# Reading a minibinder's interface with a heme NO-binding domain

The surface this binder covers is largely helical and rich in leucine, valine and phenylalanine, with loops and strands supplying polar and charged groups alongside. It belongs to a heme NO-binding domain-containing protein from Planctomycetota.

Target sequence: MKGVVFVELIDMVQEQMGLEVLETVLASVDSPSDGAYTAVGTYADQELYDIVAALSKETSLGANQLLYAFGKHLFARLSDRYPAQVGSVSNCFELLTSLEQVIHPNVKKLYPEATLPSFETTQHPDGSLEMRYKSPRGLPDLAEGLIQGCADWFNEPITIEREVVDTNGNEVIFRLRRGEDNGAT

Starting minibinder, 69 residues: SFRKELFNIFSELFPFVYFLLSQAEGVDLEELLRGYKRAERLYDEDEEAFEEAFDEFFEEFGFDEIFFN

The two are predicted to dock like this:
């Protein structure tokens, strides 16, 4: 792994979480580099994974909670970048059901062997939305964060229940139910 | 690799990105897919080439600002 990746991660941790968190994280990993990374150096991938695990421990956020929070953050950023496009859809469930309808035909044409996640949806008669998440990367907490970020943007209270299909997190069913909208924003 | 982890996270985001950009006028969706495909192909083949392709892709579409503002 190139040292610039480590330098960027360290800079991000220091900027977002402060020097004390960064120093504690770096001190807690028993790495050959002892936290001294250079942009031109090359380092083992395990050193990165150890830093991320230590970051999770130090912040009191599990890796799953960090991914969930980041998913919410990313959708909010995406919506800020493309507000007219998000606004072209009437509600969160409409956006979520549209993902596969748009991407599937175009990706098959240009990139038939893509390893993209799938978000197959089924709308049930009771108004709930079932989303089958499938991904070889197995990031269901990030996916749930993206879904919640969508609901937040539309100001639509939802609950998300998770049914684990594969214990590795490569296949998960999310069941979305609308809460009452009482106008709070 | 940090860029590899970012690419894995972006791959999960990509259906949302693709859908939103498909609602915009004047966006070259084939170029977006081509950039994604190039980075994915290099992911396990050539790490230095992957990092260059990843950086070009992220900067071209402004995804670095989305991730690290």
């Amino acid at each position: 792994m190139k040292g610039v990746v480590f330098v960027e991660l360290i800079d991000m941790v220091q900027e977002q979480m402060g020097l004390e968190v960064l120093e504690t994280v770096l001190a807690s990993v028993d790495s050959p580099s002892d936290g001294a990374y250079t942009a031109v150096g090359t380092y083992a991938d395990q050193e990165l994974y150890d830093i991320v695990a230590a970051l999770s421990k130090e912040t009191s956020l599990g890796a799953n909670q960090l991914l969930y929070a980041f998913g919410k953050h990313l959708f909010a950023r995406l919506s800020d970048r493309y507000p007219a496009q998000v606004g072209s859809v009437s509600n969160c469930f409409e956006l979520l059901t549209s993902l596969e309808q748009v991407i599937h035909p175009n990706v098959k044409k240009l990139y038939p062997e893509a390893t993209l996640p799938s978000f197959e949806t089924t709308q049930h008669p009771d108004g709930s939305l079932e989303m089958r998440y499938k991904s070889p990367r197995g990031l269901p907490d990030l996916a749930e964060g993206l879904i919640q970020g969508c609901a937040d943007w539309f100001n639509e209270p939802i609950t998300i229940e998770r049914e684990v299909v594969d214990t590795n997190g490569n296949e998960v069913i999310f069941r979305l139910r609308r809460g009452e909208d009482n106008g709070a924003t | 690799s940090f860029r590899k982890e970012l690419f894995n996270i972006f791959s999960e985001l990509f259906p949302f990105v693709y859908f939103l950009l498909s609602q915009a006028e004047g966006v070259d969706l084939e170029e977006l897919l081509r950039g994604y495909k190039r980075a994915e192909r290099l992911y396990d083949e050539d790490e230095e080439a992957f990092e260059e392709a990843f950086d070009e892709f992220f900067e071209e579409f402004g995804f670095d600002e989305i991730f690290f503002n």

Every structure and every change in binding described here is computed, and none is measured. The binder has four helices. The first makes most of the contacts, the second lies against the target's stretch from N106 to L116, and the fourth reaches the target's L74 and L78. Swaps are always in the binder, and each variant is compared with the working design, the best one so far.

## R34I/E51M

Neither R34 in binder helix 2 nor E51 in helix 3 touches the target steadily. Does making both hydrophobic favour or disfavour binding?

Prediction: It does neither. I34 and M51 find no steady partners either, which may explain the indifference. Binder E12 gains a salt bridge to target R137 without evident benefit, and the starting design stays.

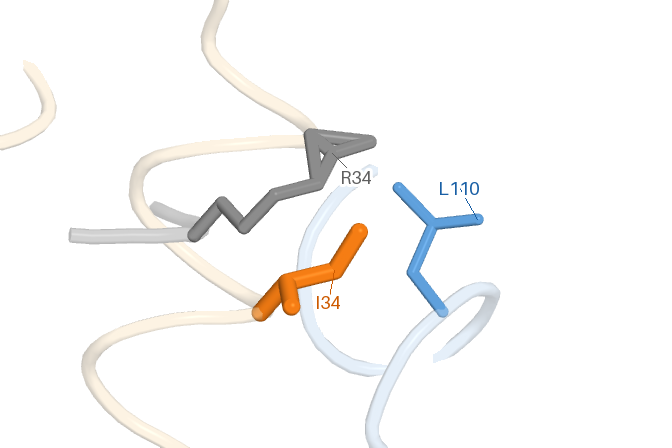
R34I near target L110, with the old side chain gray, the new one orange and target residues blue. Only one of the repeated predictions is pictured each time, with dashes for its possible hydrogen bonds; only those that persist from model to model count as bonds in the text.

## Y36F

Y36, in binder helix 2, rests against target L116. Without its hydroxyl, does the variant retain, exceed or fall short of the working design's binding?

Prediction: It retains it. F36 keeps target L116 and adds Y111, suggesting that the ring supplies the contact and the hydroxyl is dispensable. The swap is not kept.

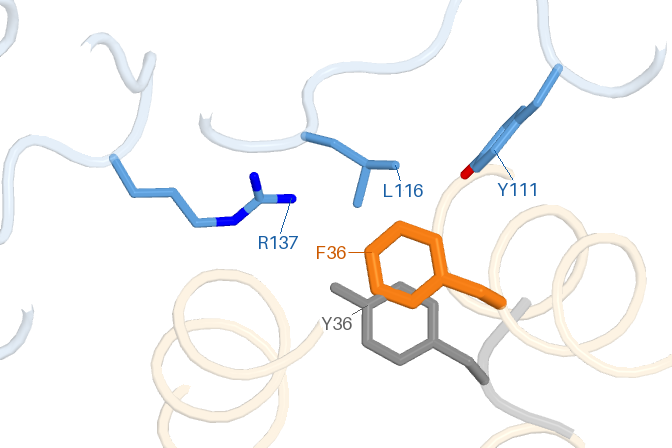
Y36F with target Y111, L116 and R137.

## R41L

R41, also in binder helix 2, only grazes target Y111. Would leucine be an upgrade for binding?

Prediction: No, more of a wash. L41 has no steady target contact, and the arginine probably had little to lose. R41 stays.

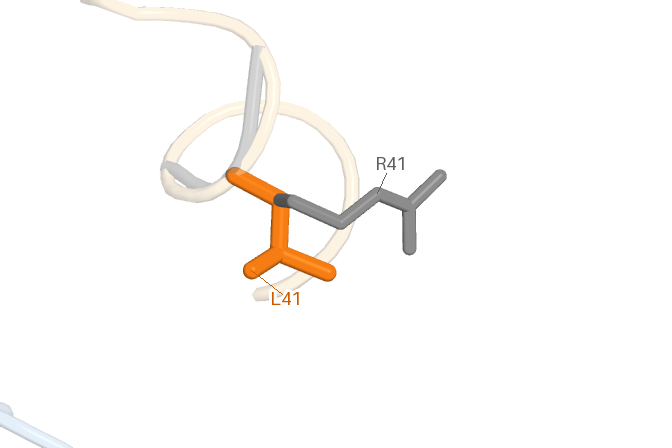
R41L with the earlier binder superimposed and no target residue close enough to draw.

## S11E/A24S

Binder S11, in helix 1, lies against target R137, and A24, in the following loop, against target Q85. Which way do these swaps shift affinity?

Prediction: Neither way; affinity is likely unchanged. E11 forms a salt bridge with target R137 and S24 a hydrogen bond with Q85, while binder E40 loses its bond to the target's T115 backbone. New polar bonds may barely repay the cost of shedding water. Neither swap is kept.

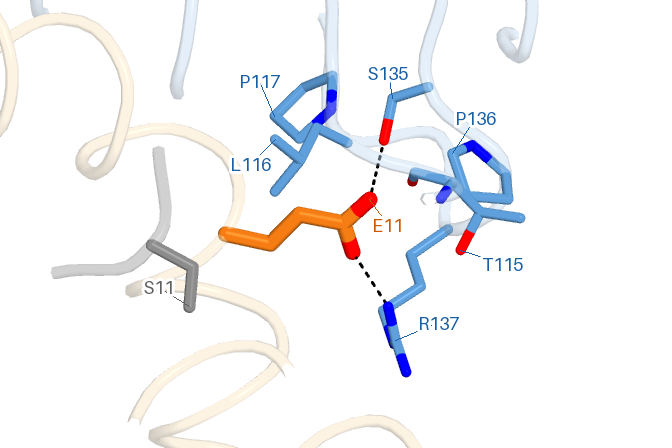
S11E with target P117, S135, P136 and R137.

## I9F/F63Y

I9, in binder helix 1, nestles against target F70 and L142, while F63, in helix 4, brushes target Y82. Does this pair of swaps favour or disfavour binding?

Prediction: It disfavours binding. F9 keeps both partners and also reaches target L67 and L74, while Y63 has no steady contact. The ring may crowd a space that suits isoleucine, though either swap could be responsible. Both are dropped.

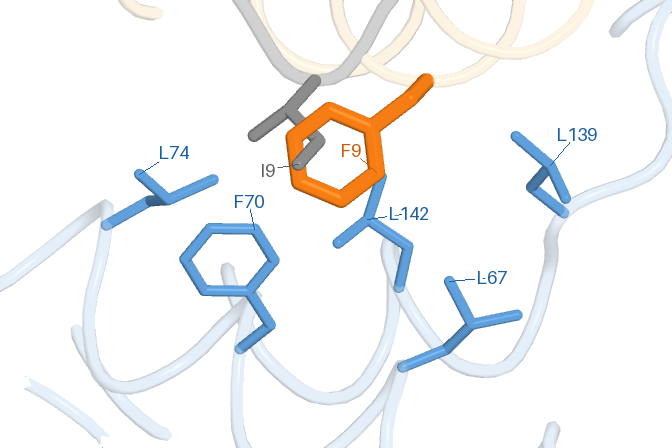
I9F among target L67, F70, L74, L139 and L142.

## L6F

L6, in binder helix 1, has no steady target contact. With phenylalanine there, is the working design's binding retained, exceeded or missed?

Prediction: It is exceeded. F6 itself only skims target F70. Elsewhere, binder F2 meets target K2, E12 meets target R137, and K37 hydrogen-bonds to the target's L110 backbone. The ring may help seat the binder, but its own contact explains little. L6F becomes the working design.

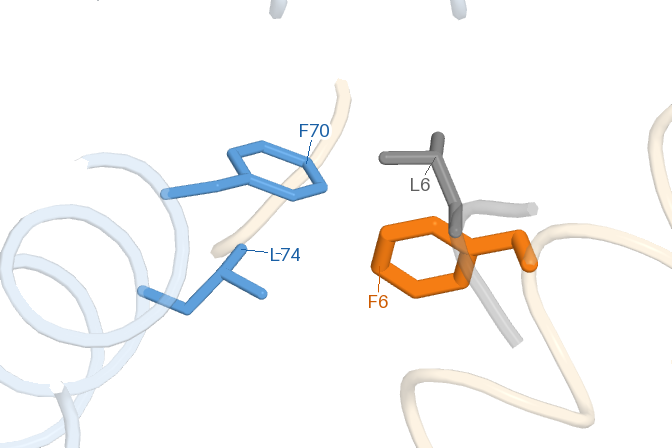
L6F beside target F70 and L74.

## L20F

Late in binder helix 1, L20 sits against target L78, Y82 and W153. Would phenylalanine be an upgrade?

Prediction: No, a large downgrade. F20 keeps target L78 and Y82, loses W153, and meets F75, S79 and V86. Binder F19 slips off target V89, and the new F2 and K37 contacts disappear. A rigid ring probably fits this recess poorly and disturbs the binder's seating, however many neighbours it touches. L20 stays.

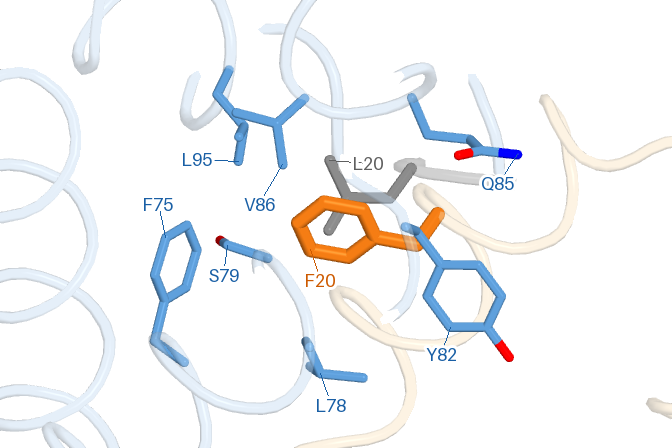
L20F among target F75, L78, S79, Y82 and V86.

## L21W/K37Q

Binder L21, in helix 1, leans on target Y82. K37, in helix 2, lies along target Y111 and bonds to the L110 backbone. In which direction does affinity move?

Prediction: Neither; it likely holds steady. W21 hydrogen-bonds to target Y82, while Q37 keeps Y111 but loses the backbone bond. Both positions may be tolerant, or a gain and a loss may cancel. The working design is unchanged.

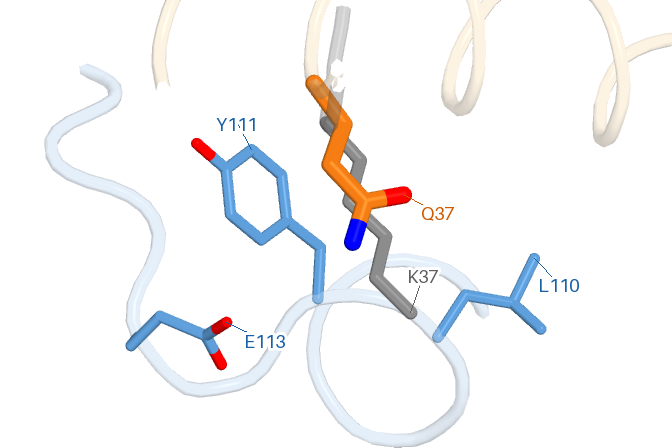
K37Q with target L110, Y111 and E113.

## E12D

E12, in binder helix 1, hydrogen-bonds to target Y133 and S135 and presses against Y133, P117, R137, L139 and L142. Does a shorter acid favour or disfavour binding?

Prediction: Neither. D12 keeps both hydrogen bonds but packs only against target Y133. This suggests that the carboxylate's bonds matter more than the surrounding packing. E12 is retained.

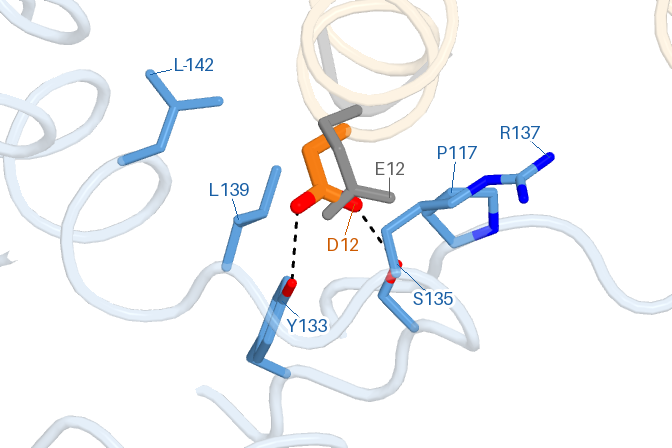
E12D with target P117, Y133, S135, R137, L139 and L142.

## F67M

F67, in binder helix 4, covers target L74 and R77. Does the methionine variant retain, exceed or fall short of the working design's binding?

Prediction: It falls short. M67 holds target L74 but loses R77, and binder S11 and E12 stop packing against target R137. A slim, flexible chain probably covers this patch less well than a phenyl ring. F67 stays.

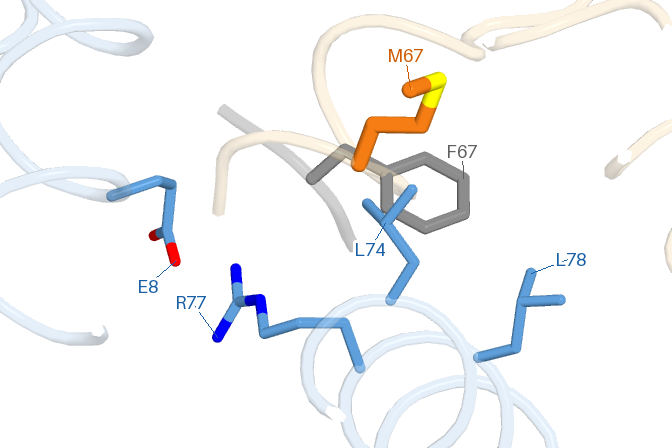
F67M with target E8, L74, R77 and L78.

## I9W/F14W

In binder helix 1, I9 now touches target L142, and F14 touches target I103 and L116. Suppose both become tryptophan: is that an upgrade?

Prediction: No, a steep downgrade. The variant cannot be placed on the target with confidence, so its contacts are unknown. Excess bulk is plausible and would fit the earlier I9F/F63Y result, but neither tryptophan can be blamed alone. Both are discarded.

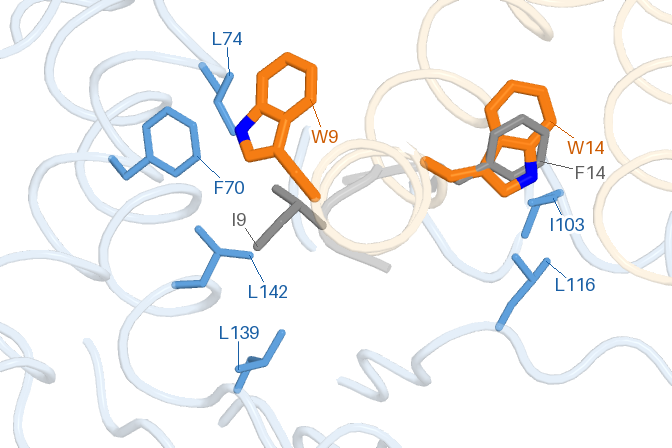
I9W/F14W overlaid on the earlier design's pose, with target F70, L74, I103, L116, L139 and L142.

## L33Y

L33, in binder helix 2, fits against target N106 and V107. Which way does tyrosine shift affinity?

Prediction: Downward; affinity likely drops sharply. No reliable binding arrangement emerges. A long, rigid ring with a polar tip may not fit where these binder and target helices meet. L33 stays.

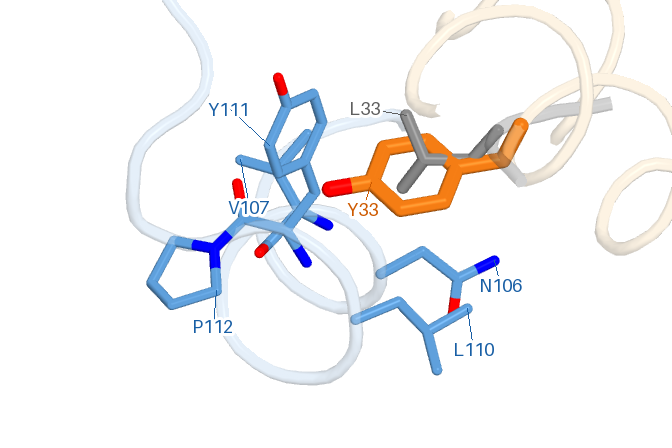
L33Y overlaid on the earlier design's pose, with target N106, V107, L110, Y111 and P112.

## I9R

This swap puts a positive charge at binder I9, the helix 1 residue against target L142. Does it favour or disfavour binding?

Prediction: It strongly disfavours binding. The binder adopts a different pose, with R9 against target V102. The original hydrophobic site probably cannot accommodate a long, charged chain. Every replacement tried here is larger than isoleucine, though only this one is tested alone. I9 stays.

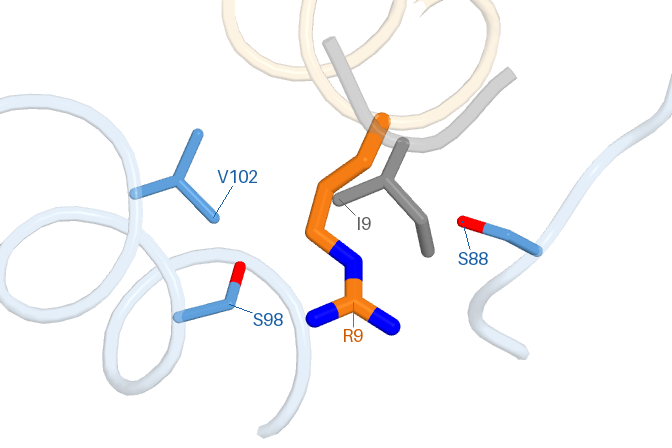
I9R with the earlier binder superimposed, showing target S88, S98 and V102.

## L29F/F67W

L29, in binder helix 2, just reaches target N106, while F67, in helix 4, lies on target L74 and R77. With both enlarged, is binding retained, exceeded or reduced?

Prediction: It falls far short. F29 has no steady contact, and binder L33 loses target N106. W67 keeps its partners and spreads onto target V4, E8 and L78, while binder F2 shifts to target L48 and Y49. Added bulk may displace the binder, but the swaps cannot be separated. Neither is kept.

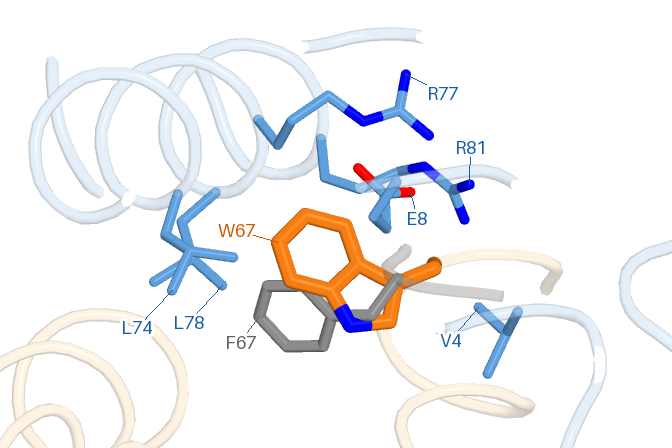
F67W among target V4, E8, L74, R77, L78 and R81.

## N8P/Q23R

Binder N8, early in helix 1, lies against target R137. Q23, at that helix's end, touches target Q85 and hydrogen-bonds to S88. Would proline and arginine be an upgrade?

Prediction: Yes, an upgrade. P8 scarcely touches target R137, R23 preserves both of glutamine's interactions, and binder L13 gains target L74. Proline can bend a helix and might adjust its fit, but the contacts do not explain the gain or credit either swap. Both join L6F in the working design.

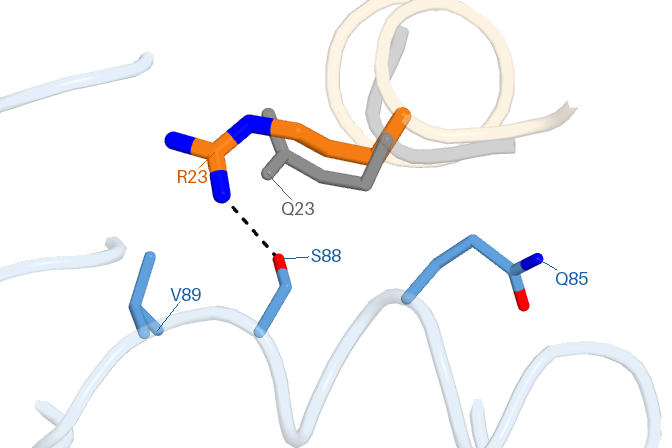
Q23R with target Q85, S88 and V89.

## E40V

E40, in binder helix 2, rests on target Y111 and hydrogen-bonds to it and to both the side chain and backbone of T115. In which direction does valine shift affinity?

Prediction: Neither; affinity is likely unchanged. V40 loses those bonds and merely brushes target T115. Water may compete for these partners, leaving the bonds worth little. E40 is retained.

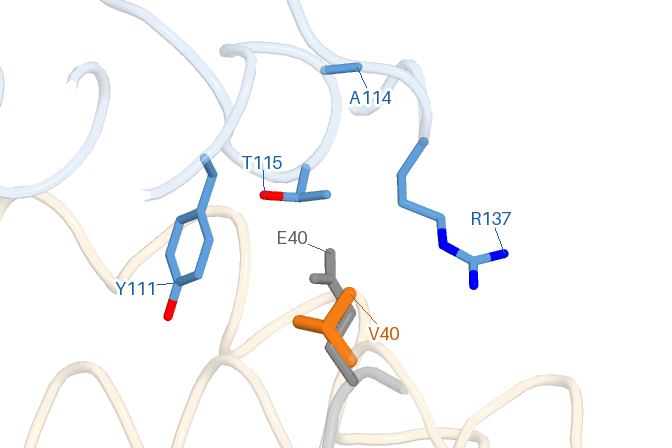
E40V with target Y111, A114, T115 and R137.

## L6F/N8P/Q23R

The best design overall carries these three swaps. It is predicted to bind far better than the start, with a confidently modelled interface.

Final sequence: SFRKEFFPIFSELFPFVYFLLSRAEGVDLEELLRGYKRAERLYDEDEEAFEEAFDEFFEEFGFDEIFFN

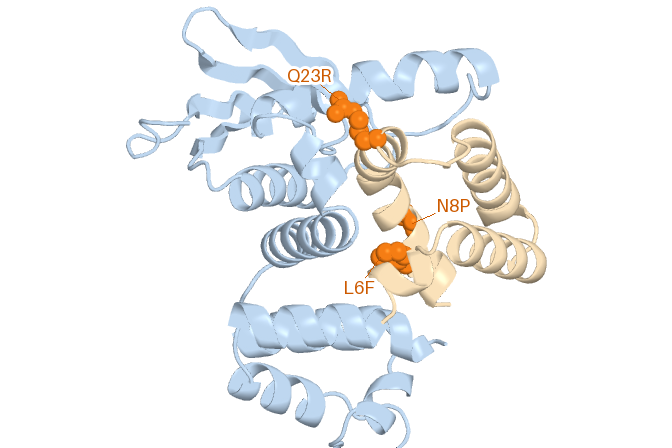
The whole final complex, with the target pale blue, the binder pale orange and side chains changed from the start as orange spheres.

## What the target wants

The predictions favour a closely fitted hydrophobic face on binder helix 1. L13, F14, P15, F16, V17, Y18 and F19 cover target residues including L78, L95, L99, I103 and F119, although none is tested alone. Around them, the models prefer medium aliphatic side chains: I9 against target F70 and L142, L20 against L78 and Y82, and L33 against N106 and V107. Binder position 67, on target L74, does best with phenylalanine.

At binder position 12, either acid keeps the hydrogen bonds to target Y133 and S135, and either phenylalanine or tyrosine serves at 36. Positions 34, 40, 41 and 51 appear forgiving. Phenylalanine at 6 and the P8/R23 pair are worth keeping, even though their contacts say little about why.

The predictions argue against charge at binder position 9, rings at 20 and 33, methionine at 67 and, less certainly, added bulk at 9, 14, 29 and 67. On this surface, a longer list of contacts is a poor guide to computed affinity, and side chains that preserve the existing fit are the safer choice.